# An antibody Fv against a KTSC domain

A lysine, set in a loop between a histidine and an asparagine, marks this site on a KTSC domain-containing protein from a Saprospiraceae bacterium. Nearby lie an isoleucine at the end of a strand and a helix bearing a phenylalanine and two aspartates.

Target sequence: MRHIGNIPHKNLVINVFKNDNKYILKVEIGPFEQVYKFLESDKIKGFQDIENLVNLEFTDSAFAIFDKMNAEYKKLII

Starting Fv: VH: EVQLQQSGAELVKPGASVKLSCKASGYTFTNIYMYWVKQRPGQGPEWIGEIRPGSGKTKFNEKFKSKATLTVDKSSSTAYIQLSSLTSEDSAVYYCSSPVVNQVTSELYVYWGQGTTLTVSS VL: DVVMTQTPKFLLVSAGDRVTITCKASQSYSILIAWYQQKPGQSPKLLIYYLSSRQTGVPDRFTGSGYGTDFTFTISAVQAEDLAVYFCQQGSDLQWTFGGGTKLEIK

In silico complex, binder last:
């Protein structure tokens, strides 16, 4: 698995990897991580294609998912 | 150790402009966000805007869009805010602040300058 | 635009008392909520980030909680050194927004 780029963000740690025919997008905040895997295709051929997917709509959705993860996490550590 | 050192207090006349500075040390200046915050006595802080020193790209609170201009000097690791057409409402303490996410732990650190007091004479 | 409504504006308490400060956001993601302490003559100091994570060196008596748009900051047993103004804050992709602050005084 090869690191192919970092997408700067003020709140999230966002990295892209390549593994065989897959692009792997990892999005992190605190103890939480979301991983998205994309098969190489006509639409997904490099880092720039993944970076274009990481827009405001995507990051808003990512925060909503992290909020649910955080709620469940709090139950686990009480 | 990360430090944000701000310029000294300013006393200026209404209608003038002023430029305040924030010198950063202890981290890579081009890889951060630099924020500016206004705080009047007895009031909550107000976020003015941000600049990315690496690209010079800025974003502003709509309230301050016509009041403030943000710039950087990469060679001196210094960020600047210029405030124009000053009025007594611009009298406040101005902070620079830099949120930094640890790329390994995803932990958040927020560094603050000591603040610069701006007084606009009535 | 996000609005952070912080209450109460003032608290006068005795040492050892439990303090509760609340913030209501007009819209929010709870993971982006932080709480700051500002002692007289000082810049803000981050106490709590990511809703409930304590910054290094922050005592256990300081806690943050909440969900949705309603957030709570608690000091379990106030000490004299806790005299300060406290602010909630939300980070977003667009901007930071602060609450109006709560001035905490100790008898």
């Amino acid at each position: 698995m090869r690191h192919i780029g970092n997408i700067p963000h003020k709140n999230l740690v966002i990295n892209v990897f390549k593994n065989d025919n897959k692009y792997i997008l990892k999005v992190e905040i605190g103890p939480f991580e979301q991983v998205y895997k994309f098969l190489e295709s006509d639409k997904i051929k490099g880092f720039q294609d993944i970076e274009n997917l990481v827009n405001l709509e995507f990051t808003d959705s990512a925060f909503a998912i992290f909020d649910k993860m955080n709620a469940e996490y709090k139950k686990l550590i009480i | 150790e990360v430090q944000l050192q701000q310029s000294g207090a300013e006393l200026v006349k209404p209608g003038a402009s002023v430029k305040l500075s924030c010198k950063a040390s202890g981290y890579t200046f081009t890889n951060i966000y630099m924020y500016w915050v206004k705080q009047r006595p007895g009031q909550g802080p107000e976020w003015i805007g941000e600049i990315r020193p690496g690209s010079g790209k800025t974003k502003f609170n709509e309230k301050f869009k016509s009041k403030a201009t943000l710039t950087v000097d990469k060679s001196s690791s210094t960020a600047y805010i210029q405030l124009s057409s000053l009025t007594s409402e611009d009298s406040a303490v101005y902070y620079c602040s830099s949120p930094v996410v640890n790329q390994v732990t995803s932990e958040l650190y927020v560094y603050w300058g000591q603040g610069t007091t701006l007084t606009v004479s009535s | 635009d996000v609005v952070m409504t912080q209450t109460p504006k003032f608290l006068l308490v005795s040492a050892g008392d439990r303090v509760t400060i609340t913030c209501k956001a007009s819209q929010s993601y709870s993971i982006l909520i932080a709480w700051y302490q500002q002692k007289p003559g000082q810049s803000p100091k981050l106490l709590i980030y990511y809703l409930s994570s304590r910054q290094t060196g922050v005592p256990d008596r300081f806690t943050g909680s909440g969900y949705g748009t309603d957030f709570t900051f608690t000091i379990s047993a106030v000490q004299a050194e806790d005299l300060a103004v406290y602010f909630c804050q939300q980070g977003s992709d667009l901007q930071w927004t602060f609450g109006g602050g709560t001035k905490l005084e100790i008898k």

The antibody's heavy chain (HC) and light chain (LC) are each numbered sequentially. All structures were computed, and every statement about binding is a prediction from those modeled interfaces, not a measurement.

## 1. LC L94R

LC L94R left predicted affinity essentially unchanged. Leu94, in CDR-L3, had only grazed target Lys10, whereas arginine formed a salt bridge with target Asp60. The charges were complementary, but the pairing brought no net advantage, and the starting design was retained.

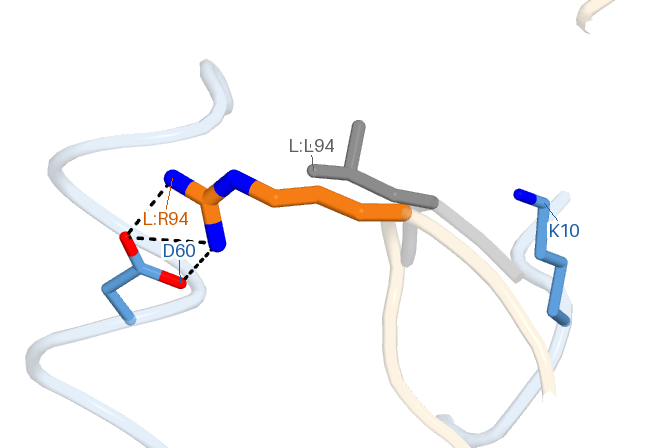
LC L94R near target Lys10 and Asp60, with the old side chain in gray, the new one in orange and target residues in blue. Only one of the repeated predictions is pictured each time, with dashes for its possible hydrogen bonds; the text follows the consensus of the predictions, so the two can differ.

## 2. LC S30D + S92I

With LC S30D + S92I, predicted affinity fell. Ser30, in CDR-L1, had hydrogen-bonded to target Asp67 through both backbone and side chain, while Ser92, in CDR-L3, had lightly touched target Lys10 and Asn11. The candidate could not be placed reliably. Two facing carboxylates may have repelled each other, although either edit could have been responsible.

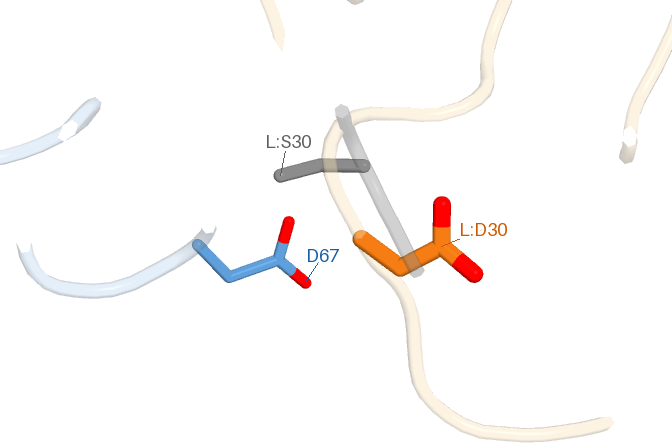
LC S30D beside target Asp67, with the candidate overlaid on the earlier design's pose.

## 3. LC S30L

LC S30L was predicted to impair binding. Leucine has no hydroxyl to offer target Asp67, and the model found no dependable binding position. This single edit suggested that a small hydrogen-bond donor suited the carboxylate better than a bulky hydrocarbon.

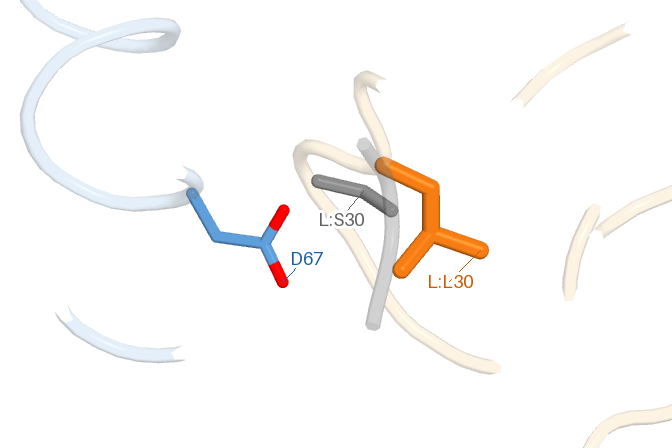
LC S30L and target Asp67.

## 4. LC S92L

Predicted affinity fell with LC S92L. The serine had made only marginal contact with target Lys10 and Asn11, yet its replacement left the pose uncertain. A branched, nonpolar side chain may have fitted poorly beside this polar loop, but the contacts did not establish a cause.

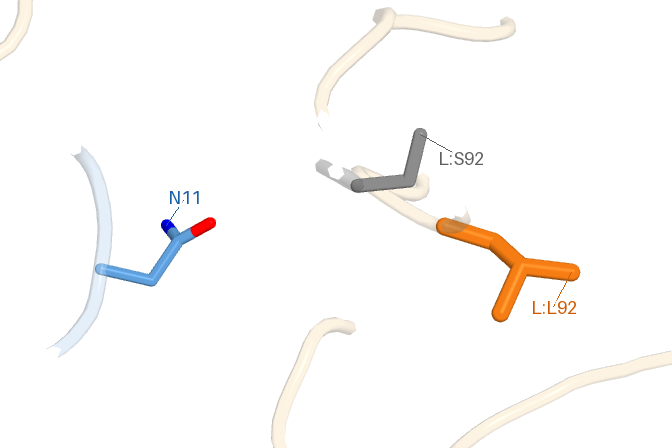
LC S92L near target Asn11.

## 5. LC I31R

The edit LC I31R lowered predicted affinity. Ile31, in CDR-L1, had packed against target Ile29 and Asn70, with its backbone hydrogen-bonded to target Asp67. No trustworthy pose emerged for arginine. Despite the nearby acid, the position probably needed compact, nonpolar packing more than a positive charge.

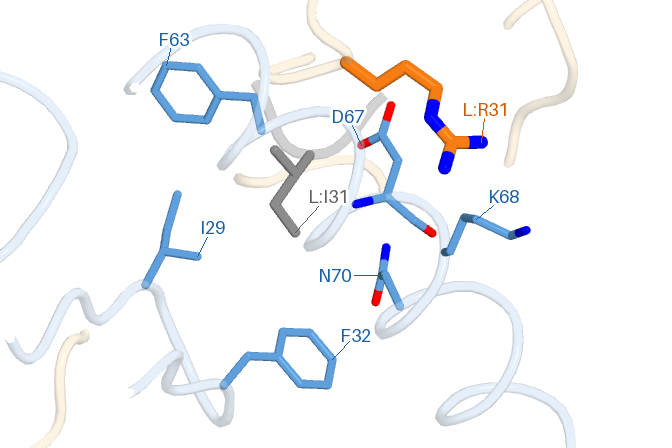
LC I31R, overlaid on the earlier pose, among target Ile29, Phe32, Phe63, Asp67, Lys68 and Asn70.

## 6. LC D93Y

LC D93Y made no appreciable difference to predicted binding. Asp93, in CDR-L3, had hydrogen-bonded to target His9 and Thr59 and packed against Leu56, but lay near the like-charged Asp60. Tyrosine instead hydrogen-bonded to Asp60 and lay against His9, Lys10, Leu56, Asp60 and Phe63.

The backbone bond to target Lys10 persisted, and the backbones of LC residues 91 and 93 gained bonds to target Asn11. These gains apparently just offset the lost side-chain bonds, and the starting design remained the best design so far.

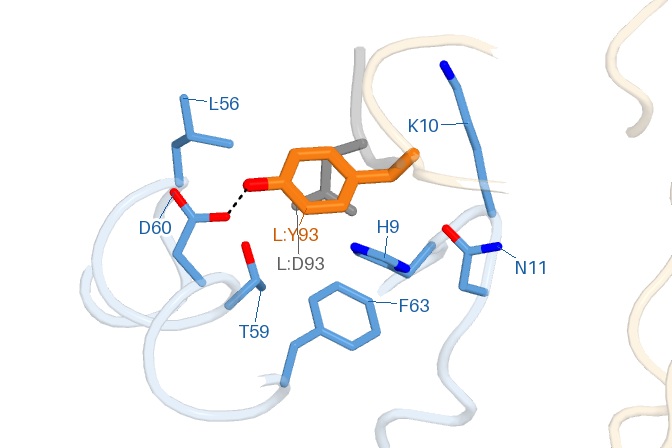
LC D93Y among target His9, Lys10, Asn11, Leu56, Thr59, Asp60 and Phe63.

## 7. LC Y50H + G91H + S92R

Predicted affinity rose with LC Y50H + G91H + S92R. In CDR-L3, Gly91 had made no steady contact, whereas His91 hydrogen-bonded to target Asn11 through backbone and side chain. Arg92 only brushed target Asn11 and Asp60. In CDR-L2, His50 kept the tyrosine's packing against target Ile29 but lost that against Gly30.

LC Asp93 also gained a hydrogen bond to Asn11 and shifted its packing from target Leu56 to Phe63. An asparagine amide can both donate and accept hydrogen bonds, so its fuller engagement was a plausible explanation, though no edit was tested alone. All three were carried forward.

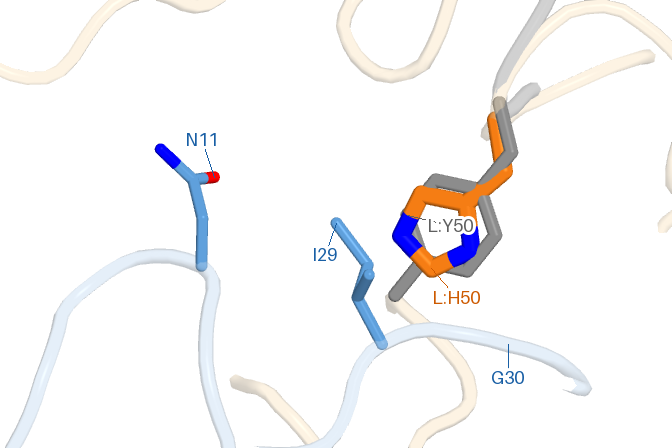
LC Y50H, with target Asn11, Ile29 and Gly30.

## 8. HC Y35H

Predicted affinity held level after HC Y35H. Tyr35, in CDR-H1, had scarcely reached target Lys10, and the smaller histidine made no lasting contact. The position seemed peripheral, and the edit was not kept.

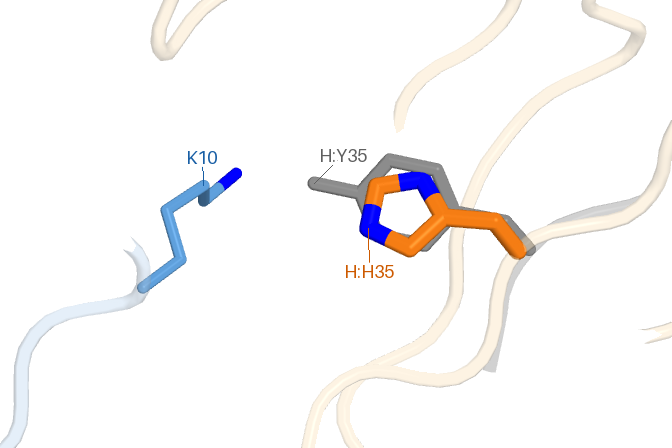
HC Y35H near target Lys10.

## 9. LC S30G + L51Q

LC S30G + L51Q was predicted to impair binding. Gly30 lost the serine's hydrogen bonds and only skimmed target Asp67. In CDR-L2, Gln51 replaced the leucine's packing against target Lys74 with a hydrogen bond.

LC Tyr29 also lost contact with target Phe63 and Ala64, while HC Lys59 no longer lay near the like-charged target Lys10. Loosening of CDR-L1 from the helix was a likely cause of the decline, but the edits were not separated. Both were dropped.

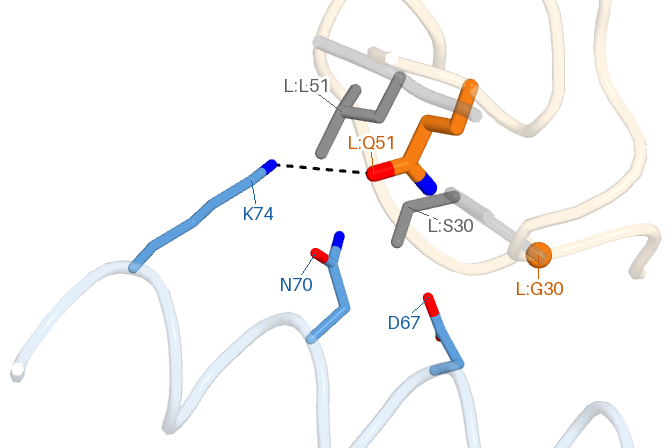
LC S30G + L51Q, with target Asp67, Asn70 and Lys74.

## 10. HC S106N + LC S30A

Predicted affinity fell sharply with HC S106N + LC S30A. HC Ser106, in CDR-H3, had rested against target Gly30, and LC Ser30 had been bonded to target Asp67. The candidate had no credible pose. Loss of the Ser30 hydroxyl fitted the earlier results, although the asparagine may also have contributed.

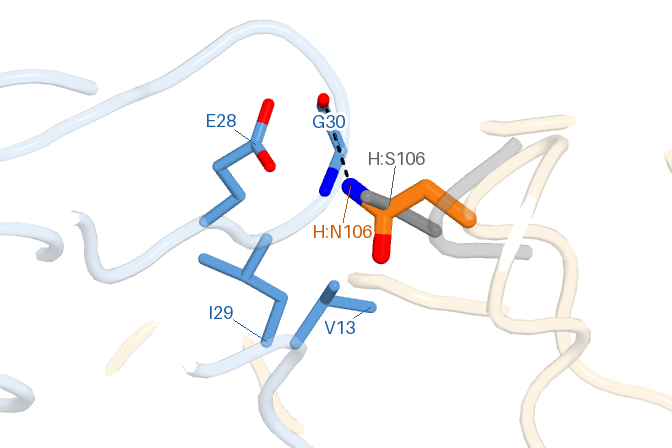
HC S106N, with target Val13, Glu28, Ile29 and Gly30.

## 11. HC Y33W

HC Y33W was predicted to improve binding. Tyr33, in CDR-H1, had packed against target Lys10 alone, whereas tryptophan covered Pro8, His9 and Lys10. The broader indole probably made a better surface for the proline ring and the lysine's hydrocarbon stem. This candidate became the best design so far.

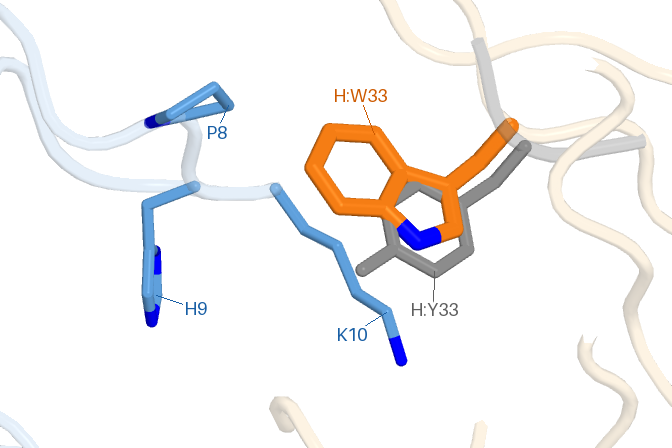
HC Y33W against target Pro8, His9 and Lys10.

## 12. HC S106H

With HC S106H, predicted affinity stayed about the same. Serine had packed against target Ile29 in this background. Histidine instead reached target Val13 and Glu28 and hydrogen-bonded to the Gly30 backbone, while LC Ile31 gained contact with target Phe66. The contacts did not explain why these additions brought no benefit, and serine was retained.

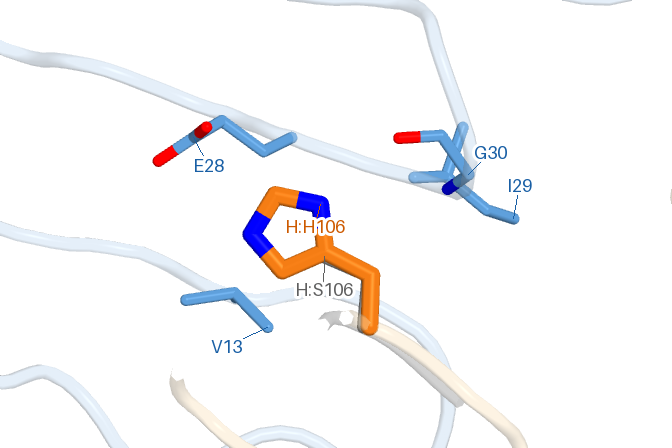
HC S106H among target Val13, Glu28, Ile29 and Gly30.

## 13. LC L94R

LC L94R, made on the best design so far, raised predicted affinity. Leu94 had by then been packing against target Leu56, and arginine exchanged that contact for a salt bridge to target Asp60. LC Ile31 also gained packing against target Phe63 and Asp67.

The same salt bridge had given no advantage in the first candidate. The intervening edits, including those in CDR-L3, may have positioned the loop to profit from it. Arg94 was carried forward.

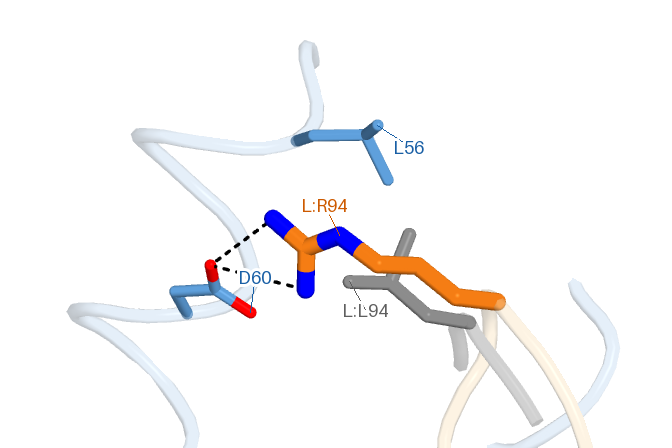
LC L94R, with target Leu56 and Asp60.

## 14. LC L32F + H50Y + R94K

LC L32F + H50Y + R94K caused a large fall in predicted affinity. Leu32, in CDR-L1, had packed against target Asn11 and Phe63, His50 against target Ile29, and Arg94 had paired with target Asp60. The candidate's pose could not be determined with confidence.

Phenylalanine may have crowded the leucine's space, and lysine offers a different hydrogen-bonding geometry from arginine. Tyr50 had been accommodated in the starting design, but no single edit could be blamed or cleared. None was kept.

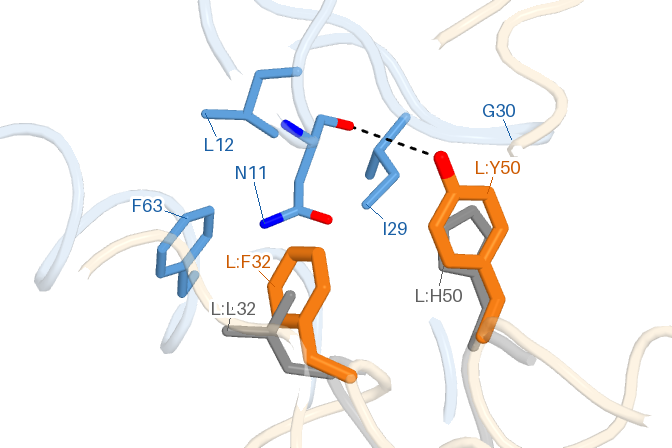
LC L32F + H50Y, with target Asn11, Leu12, Ile29, Gly30 and Phe63.

## 15. LC S28G + Y29F

LC S28G + Y29F was predicted to improve binding. In CDR-L1, Ser28 had only glanced off target Asp67, and glycine made no steady contact. Phe29 preserved the tyrosine's packing against target Asp60, Phe63 and Ala64, so the hydroxyl appeared dispensable.

The new interaction lay in CDR-L3, where LC Arg92 formed a salt bridge with Asp60. Removing the hydroxyl or freeing the backbone may have allowed this, but the two effects could not be distinguished. Both edits were kept.

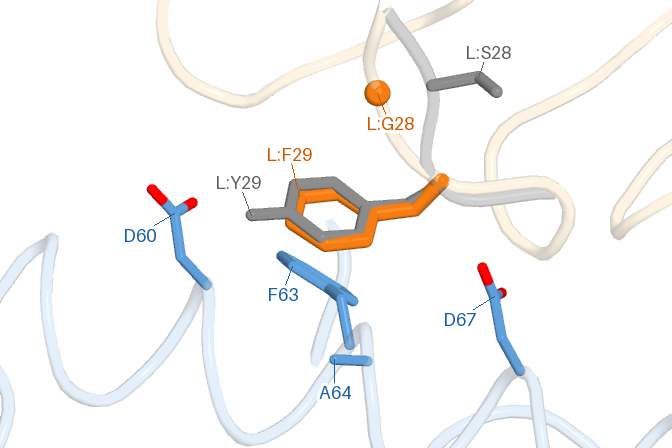
LC S28G + Y29F, with target Asp60, Phe63, Ala64 and Asp67.

## The final design and what the site favors

The last candidate was the best overall, with a confidently modeled interface and predicted affinity far above the start. It carried HC Y33W and LC S28G + Y29F + Y50H + G91H + S92R + L94R.

Final Fv: VH: EVQLQQSGAELVKPGASVKLSCKASGYTFTNIWMYWVKQRPGQGPEWIGEIRPGSGKTKFNEKFKSKATLTVDKSSSTAYIQLSSLTSEDSAVYYCSSPVVNQVTSELYVYWGQGTTLTVSS VL: DVVMTQTPKFLLVSAGDRVTITCKASQGFSILIAWYQQKPGQSPKLLIYHLSSRQTGVPDRFTGSGYGTDFTFTISAVQAEDLAVYFCQQHRDRQWTFGGGTKLEIK

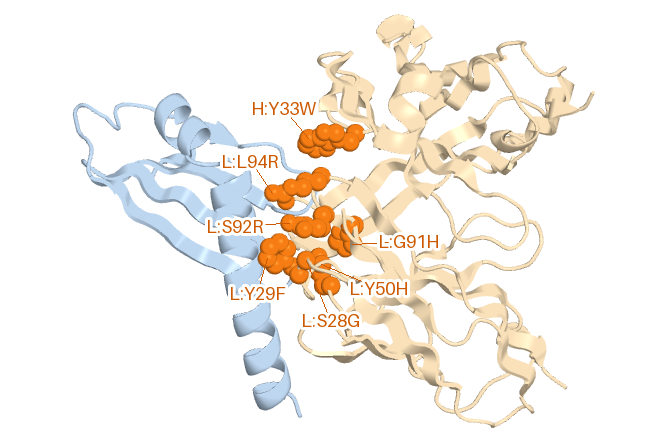
The whole final complex, with the target in pale blue, the Fv in pale orange and side chains that differ from the start as orange spheres.

At the target loop from Pro8 to Asn11, the predictions favored a broad aromatic ring at HC 33, with HC Glu50 retained as the charge partner of Lys10. Hydrogen-bonding residues at LC 91 and 93 engaged Asn11, although tyrosine had also been tolerated at 93.

Along the target helix, the favored design met Asp60 with arginines at LC 92 and 94, and Asp67 with the hydroxyl of LC Ser30 and the CDR-L1 backbone. Nonpolar side chains at LC 29, 31 and 32 covered Phe63, while LC Ile31, LC His50 and HC Ser106 packed against target Ile29.

The predictions argued against replacing LC Ser30, since every candidate that did so fared worse, and against arginine at LC 31 or leucine at LC 92. The combination of Phe32, Tyr50 and Lys94 in the LC was also strongly disfavored. Added contacts did not always raise predicted affinity, and the value of a salt bridge depended on the residues around it.